# Side-chain swaps in a nanobody against a Bacteroidota acyl-CoA-binding protein

Target, an acyl-CoA-binding protein from Bacteroidota: MTIEEQFEIAKQKILTLEEKPGNETMLELYRFNKQAIVGDLNIDPPKMFDFVAAAKYNAWKSVTGMSREEAMSKYINLVETLTENKRKMY

Starting nanobody, numbered sequentially along its chain: QVQLVESGGGLVQAGGSLRLSCAASGSTSSIDIMGWYRQAPGKERELVAAIDLRSGKRYYADSVKGRFTISRDNAKNTVYLQMNSLKPEDTAVYYCAAFVLPRLAAYWGQGTQVTVSS

Folding the sequences together gives this model.
């Protein structure tokens, strides 16, 4: 199974989570997904005091230069950590 | 997961004062920022004031600086907006908001009407 196929499976798994609040973070999933799909940050800063948008912007900026393959791997690993039954990691 | 309840709105004459309160309940330990936004008829919702609960940093819209003060109760998950020297332009529905940034989550109260008569 290719890393691209594993990445697509992980994206589907995250949509099915029934998980309650905890240490999991959608912001971390956001930044790795954005870097994997789009690459380096390529948008202007959001308007002042849009706090969610600012968090997204800064998180994506923080992974500038990360390769597509590394971003996919980090996303996949995070989804495996978030799932209860320790589903297959490949 | 976070519920917000606003109180303290009402009708007041220009130059008067009101104090808004917003009590947070539920999973409140994860809240990073709380604040007040307002929306007048036909206008976009805009920031009024916010407080970063981690650092204590406060933010104000230019239109309210010197007149409005945001504060928090350290022992409770409650924020206050003290509104002084009210103007008819301050008439709006005021919404409390709470932000849990790692979850990309924003929670909103139902809003409280503030009406400032000339």
């Amino acid at each position: 199974m290719t890393i691209e196929e594993q990445f697509e499976i992980a994206k589907q798994k995250i949509l099915t989570l029934e998980e309650k609040p905890g240490n999991e973070t959608m912001l971390e999933l956001y930044r790795f997904n954005k870097q994997a799909i789009v690459g380096d940050l390529n948008i202007d800063p959001p308007k002042m005091f849009d706090f969610v948008a600012a968090a997204k912007y800064n998180a994506w900026k923080s992974v500038t230069g990360m390769s597509r393959e590394e971003a996919m791997s980090k996303y996949i690993n995070l989804v495996e950590t978030l799932t209860e039954n320790k589903r297959k990691m490949y | 997961q976070v519920q917000l309840v606003e109180s303290g709105g009402g009708l007041v004459q220009a130059g008067g004062s009101l104090r808004l309160s917003c009590a947070a309940s539920g999973s409140t330990s994860s809240i990073d920022i709380m604040g007040w936004y307002r929306q007048a008829p036909g206008k976009e919702r805009e920031l009024v004031a916010a407080i970063d609960l981690r650092s204590g940093k406060r933010y104000y819209a230019d239109s309210v600086k010197g007149r409005f003060t945001i504060s928090r109760d350290n022992a409770k998950n409650t924020v206050y907006l003290q509104m002084n020297s009210l103007k008819p332009e301050d008439t709006a529905v005021y919404y409390c908001a709470a932000f849990v940034l790692p979850r990309l989550a924003a929670y909103w109260g139902q809003g409280t009407q503030v009406t400032v008569s000339s």

All structures and binding outcomes described here were computed, and none was measured in an assay.

1. The nanobody swaps I33V and P102Y had a large negative predicted effect. In the starting design, Ile33 in CDR1 lay against target Phe51, and Pro102 in CDR3 made backbone hydrogen bonds with target Met26 and Leu27. The variant had no reliable bound structure. Valine offered less nonpolar surface and tyrosine added bulk at a close backbone contact, so either could have been responsible. The starting sequence remained the working design.

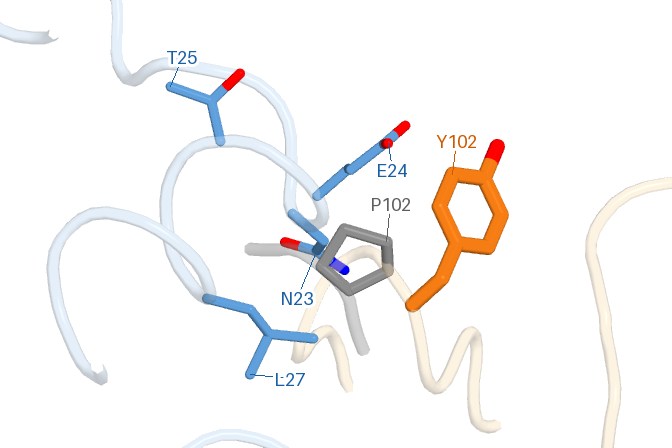
P102Y near target Asn23, Glu24, Thr25 and Leu27, with the old side chain in gray, the new one in orange and target residues in blue. Throughout, dashed lines are the polar contacts of just the one model drawn; the discussion ignores those that don't recur across predictions.

2. With F99P and R103D, both in CDR3, predicted affinity was much lower. Phe99 had rested on target Phe51, while Arg103 only grazed the target between Lys20 and Met26. The variant could not be placed with confidence. Proline removed an aromatic contact and restricted the backbone, and aspartate reversed a charge near target Glu24. Neither swap was kept.

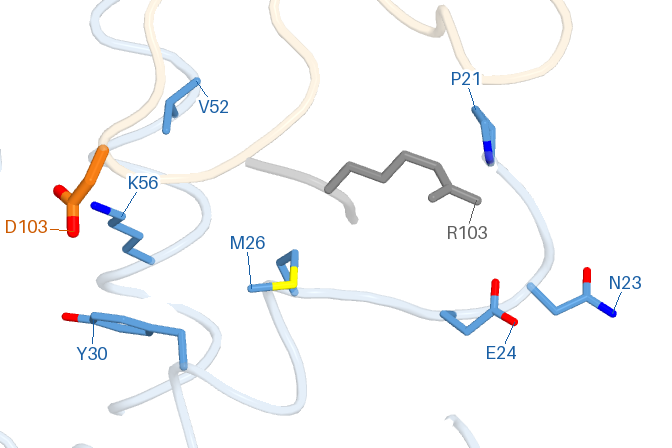
R103D with target Pro21, Asn23, Glu24 and Met26.

3. I33Y with P102L gave a far poorer predicted binder, which was dropped. The contacts at stake were again those of Ile33 with target Phe51 and Pro102 with the backbone of target Met26 and Leu27. No dependable complex emerged to show whether the tyrosine, the leucine or both were at fault.

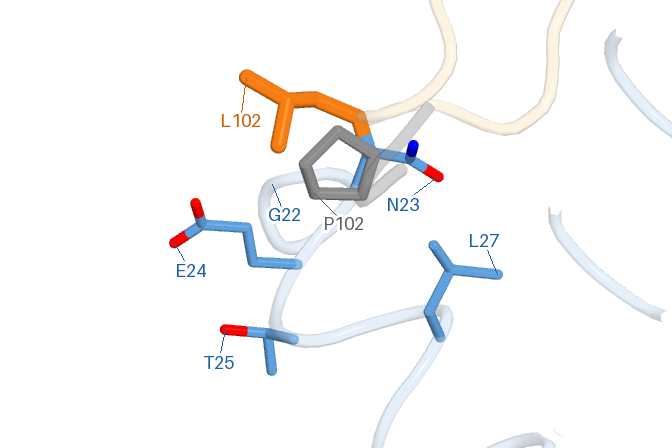
P102L beside target Gly22, Asn23, Glu24, Thr25 and Leu27.

4. For A50M in CDR2 and R103I, the predicted effect was strongly negative, and both were discarded. Ala50 had touched target Phe51 with just a methyl group, so methionine may have been too long for the space. Isoleucine replaced a lightly contacting arginine near a mostly polar stretch of the target. The variant's position was too uncertain to assign new contacts.

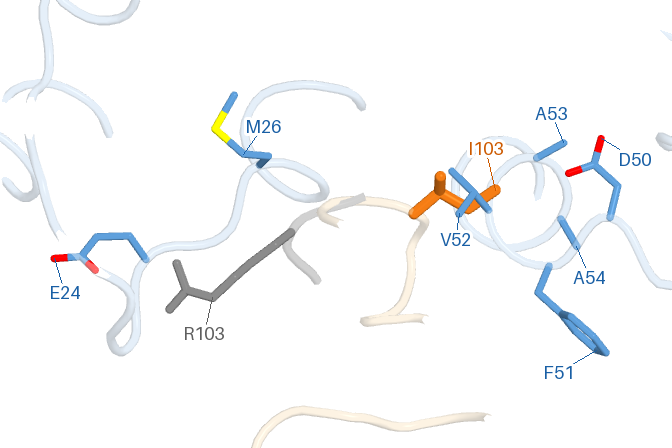
R103I with target residues including Glu24, Met26, Phe51 and Val52.

5. The CDR3 swaps P102A and A105G lowered predicted affinity sharply. Ala105 had made no consistent target contact, whereas Pro102 bonded to the target backbone. Alanine could in principle make similar bonds, but no credible bound arrangement was found. Losing a proline and gaining a glycine together may have left the loop too flexible. The working design was unchanged.

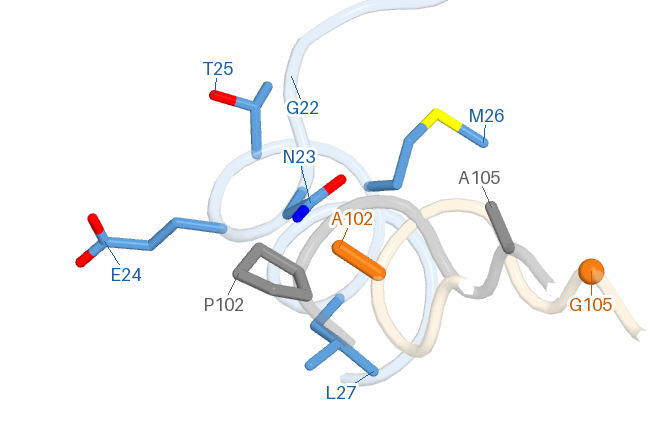
P102A and A105G with the target segment from Gly22 to Leu27.

6. A variant carrying P102I and R103F was a much poorer predicted binder and was not retained. It put two bulky hydrophobic side chains where the loop had met target Met26 and Leu27 through its backbone and skimmed the residues just before them. That largely polar surface may have offered them little burial, although no trustworthy structure was available to confirm this.

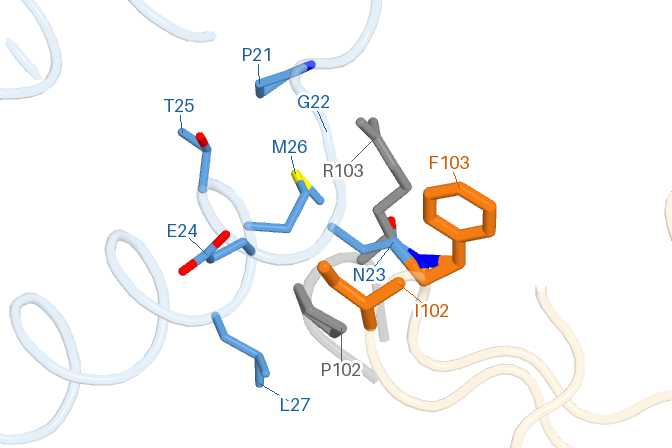
P102I and R103F alongside target Pro21 to Leu27.

7. Combining L101I and L104F in CDR3 had a large negative predicted effect. Leu101 had contacted target Phe51, Val52 and Ala55, and Leu104 had sat among target Met26, Leu27, Val52 and Lys56. Both replacements were still hydrophobic, yet the binding mode became uncertain, suggesting that shape mattered as well. The pair was set aside.

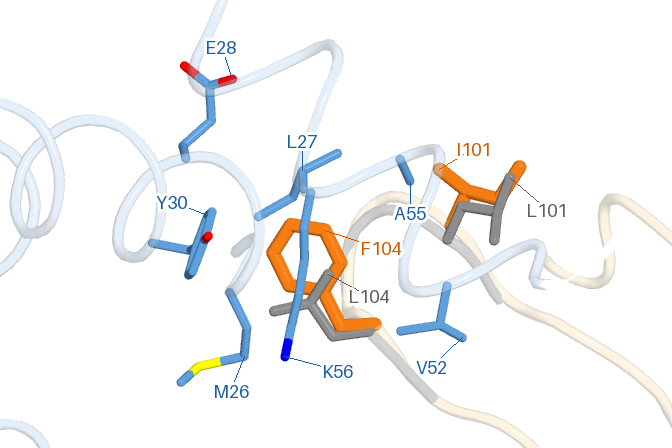
L101I and L104F with target Met26, Leu27, Tyr30, Val52, Ala55 and Lys56.

8. L101I with P102S produced a better predicted binder, which became the working design. The nanobody shifted on the target. Ile101 lay against target Asn23 and Leu27, away from the patch that leucine had occupied. Ser102 touched target Asn23 and formed a backbone hydrogen bond to it, replacing proline's bonds to Met26 and Leu27. Elsewhere, nanobody Asp32 gained a hydrogen bond to target Asn23, Tyr37 gained side-chain packing with target Phe49, and Glu44 formed a salt bridge with target Lys47. Nanobody Tyr59 lost target Phe49, and Leu104 lost target Leu27 and Val52. A small residue without proline's ring may have let the loop settle around Asn23, but neither swap was tested alone.

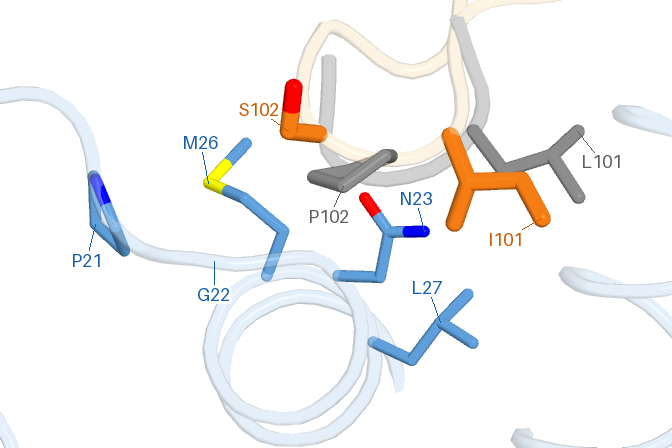
L101I and P102S with target Pro21, Gly22, Asn23, Met26 and Leu27.

9. Predicted affinity was far lower after F99Y and S102L, so the working design stood. Phe99 had been in contact with target Asp50, Phe51 and Val52, and Ser102 with target Asn23. The variant had no well-defined placement. An added hydroxyl may have fitted badly in the mostly nonpolar contact, or leucine may have crowded the asparagine.

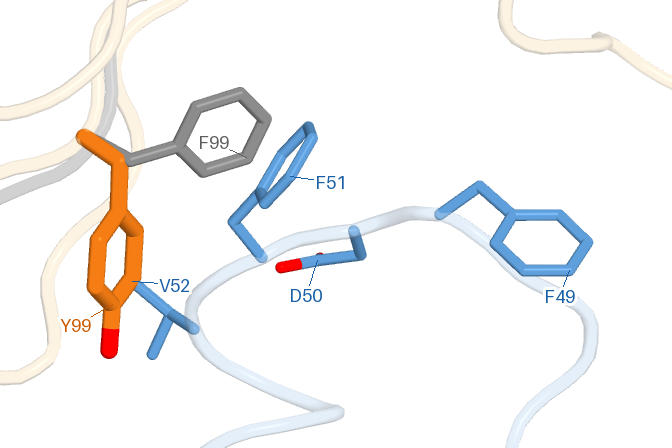
F99Y next to target Phe49, Asp50, Phe51 and Val52.

10. The predicted effect of I33F with A50F was heavily negative, and the variant was abandoned. Ile33 and Ala50 had both touched target Phe51, so the swaps aimed two more rings at a residue already contacted by nanobody Tyr59 and Phe99. Overcrowding was a plausible cause, particularly where alanine had been, but no reliable complex was obtained.

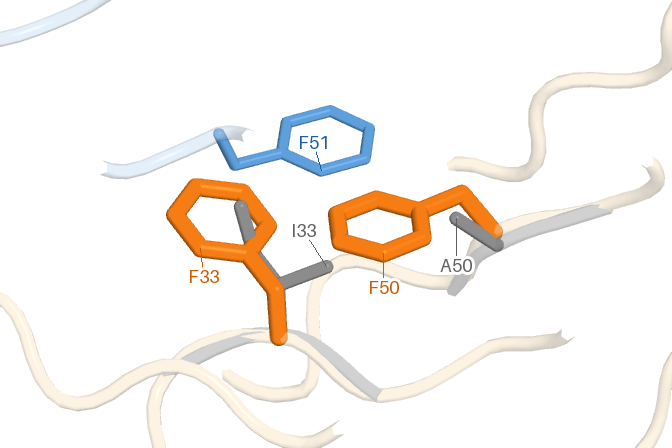
I33F and A50F with target Phe51.

11. S102G and A105D made the nanobody a far poorer predicted binder. Glycine removed the side chain that had rested on target Asn23 and probably loosened the backbone bonded to it. Aspartate put a charge where Ala105 had brushed the nonpolar target Val52. New contacts could not be established, and neither swap went forward.

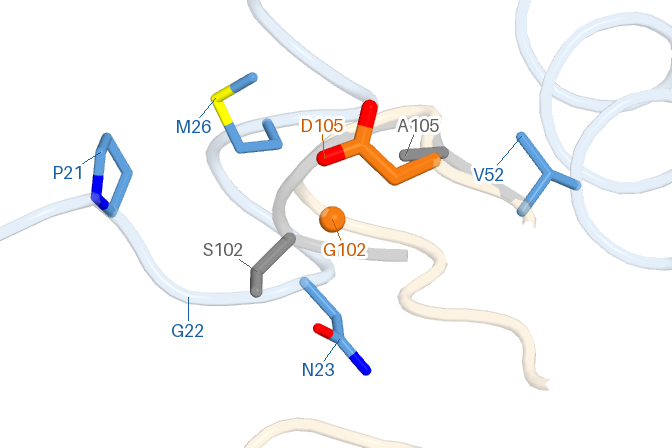
S102G and A105D with target Pro21, Gly22, Asn23, Met26 and Val52.

12. L104S together with A105K gave much lower predicted affinity and was rejected. Leu104 had lain against target Met26, Tyr30 and Lys56, a surface that serine was probably too short and polar to cover. Lysine at 105 also brought positive charge near target Val52 and possibly Lys56. The bound structure was left unresolved.

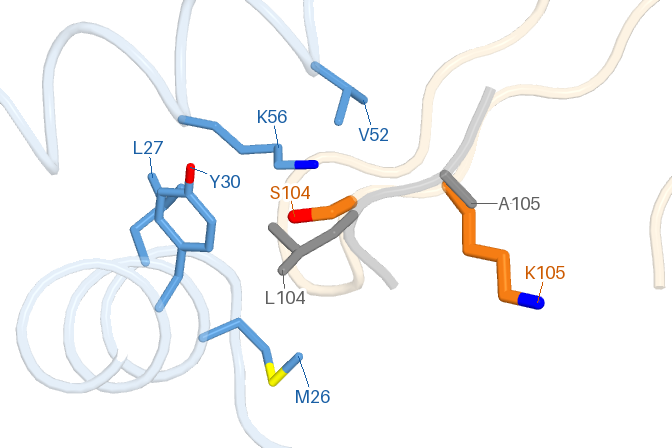
L104S and A105K with target Met26, Leu27, Tyr30, Val52 and Lys56.

13. For I33N and A105L, the predicted effect was negative by a wide margin. Asparagine substituted a polar amide for the isoleucine on target Phe51, likely weakening a hydrophobic contact. Leucine enlarged a residue that had only just reached target Val52. With no convincing placement, the two effects could not be separated. The working design stayed as it was.

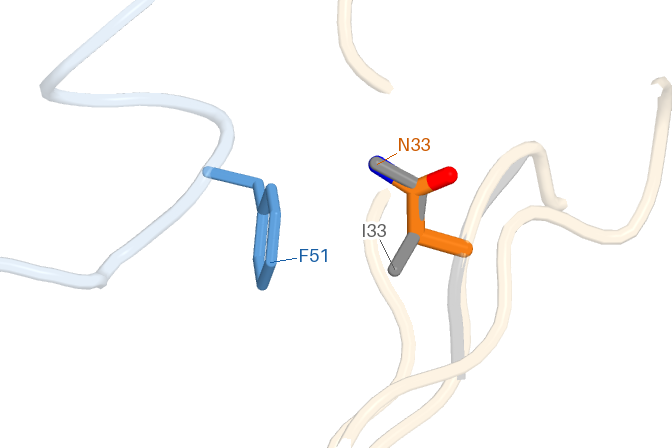
I33N beside target Phe51.

14. F99W paired with I101N yielded a much poorer predicted binder, and neither swap was adopted. Tryptophan may have been too large for the place Phe99 held against target Asp50, Phe51 and Val52. Asparagine could in principle bond with target Asn23, but it gave up the nonpolar surface that Ile101 presented to target Leu27. No secure binding mode was found.

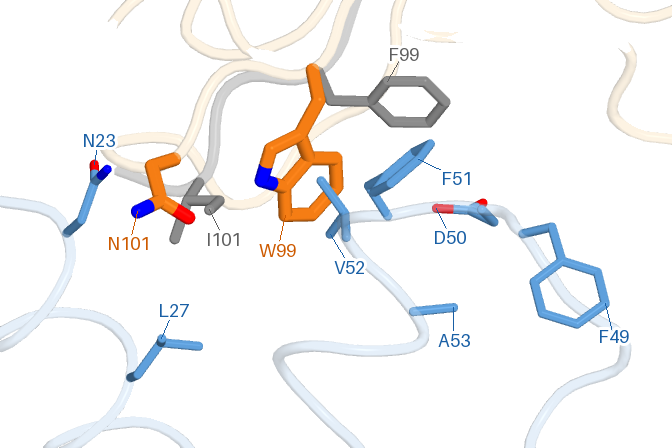
F99W and I101N with target Asn23, Leu27 and Phe49 to Ala53.

15. With Y59L in CDR2 and F99G, predicted affinity fell steeply. Both original rings had contacted target Phe51, and the variant retained just one leucine side chain in their place. This probably stripped away much of the packing around that residue, consistent with the lack of a dependable complex. Both rings were kept in the working design.

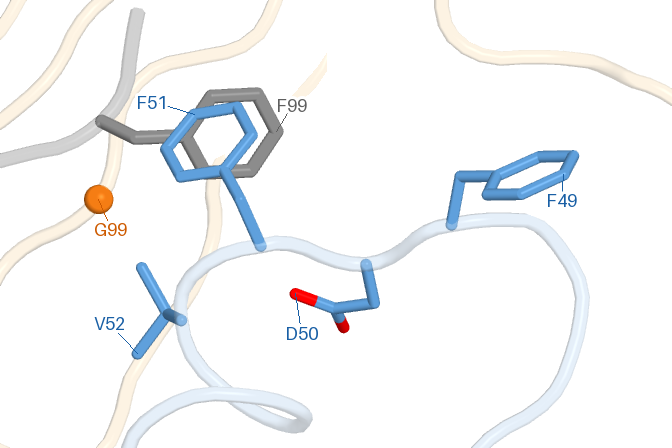
F99G near target Phe49, Asp50, Phe51 and Val52.

16. F99K and the reversion I101L had a strongly negative predicted effect and were not carried forward. Lysine might have paired with target Asp50, but it lacked the flat face that Phe99 offered target Phe51 and Val52. Leucine changed the branching of the side chain on target Asn23 and Leu27. The variant could not be positioned reliably, so the reversion's own contribution remained unknown.

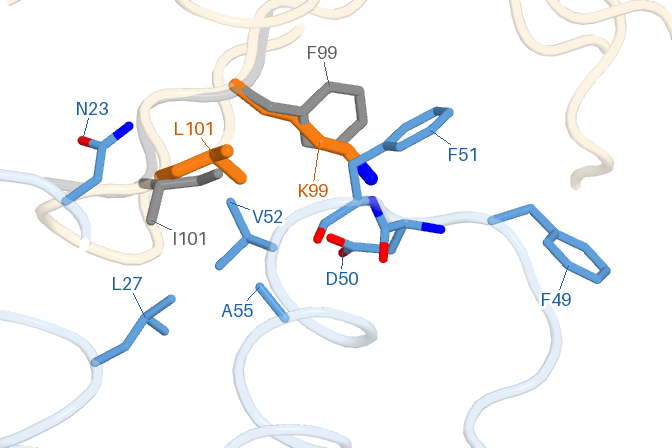
F99K and I101L with target Asn23, Leu27, Asp50, Phe51 and Val52.

17. With I33F and R103A, predicted affinity was higher, and the variant became the working design. Phe33 preserved the contact with target Phe51, now between two aromatic rings. Arg103 had pressed against target Lys20, bringing positive charges together; Ala103 only grazed it, which presumably relieved the repulsion. Framework residues Tyr37, Arg45 and Trp108 also gained contacts with target Met48, a change the local contacts did not explain. The gain belonged to the pair, but it showed that Phe33 could be accommodated and pointed to A50F, or the two rings together, as the problem in trial 10.

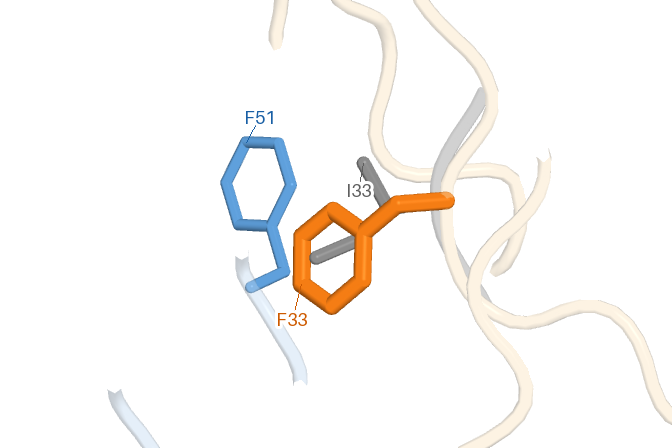
I33F beside target Phe51.

The best design overall carried I33F, L101I, P102S and R103A. It was a far better predicted binder than the starting nanobody, although confidence in its modelled interface was only moderate.

Its sequence was: QVQLVESGGGLVQAGGSLRLSCAASGSTSSIDFMGWYRQAPGKERELVAAIDLRSGKRYYADSVKGRFTISRDNAKNTVYLQMNSLKPEDTAVYYCAAFVISALAAYWGQGTQVTVSS

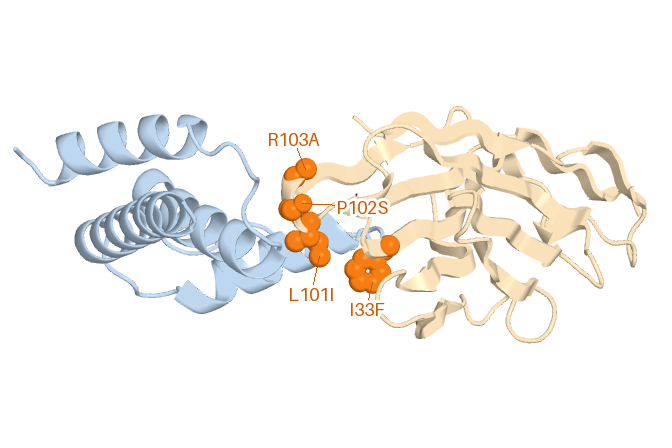
The whole final complex, with the target in pale blue, the nanobody in pale orange and side chains differing from the start as orange spheres.

The predictions favored a nonpolar, largely aromatic surround for target Phe51, supplied by nanobody Phe33, Tyr59 and Phe99, with a small Ala50. The neighboring target loop was held by the framework: Leu47 lay on target Phe49, Tyr37 bonded to that residue's backbone, and Tyr37, Arg45 and Trp108 met target Met48. On the target's helical surface, the favored arrangement gave Asn23 hydrogen bonds from nanobody Asp32 and a small Ser102. It also used aliphatic side chains, with Ile101 on target Asn23 and Leu27, and Leu104 on target Met26, Tyr30 and Lys56. A small, neutral residue at nanobody position 103 appeared to suit the approach to target Lys20.

The predictions disfavored variants that replaced Phe99 or Leu104, enlarged Ala50, put bulky residues at 102, placed a polar amide at 33 or 101, or changed Ala105. Because every trial combined two swaps, these cautions rested on pairs and did not establish the effect of any single substitution.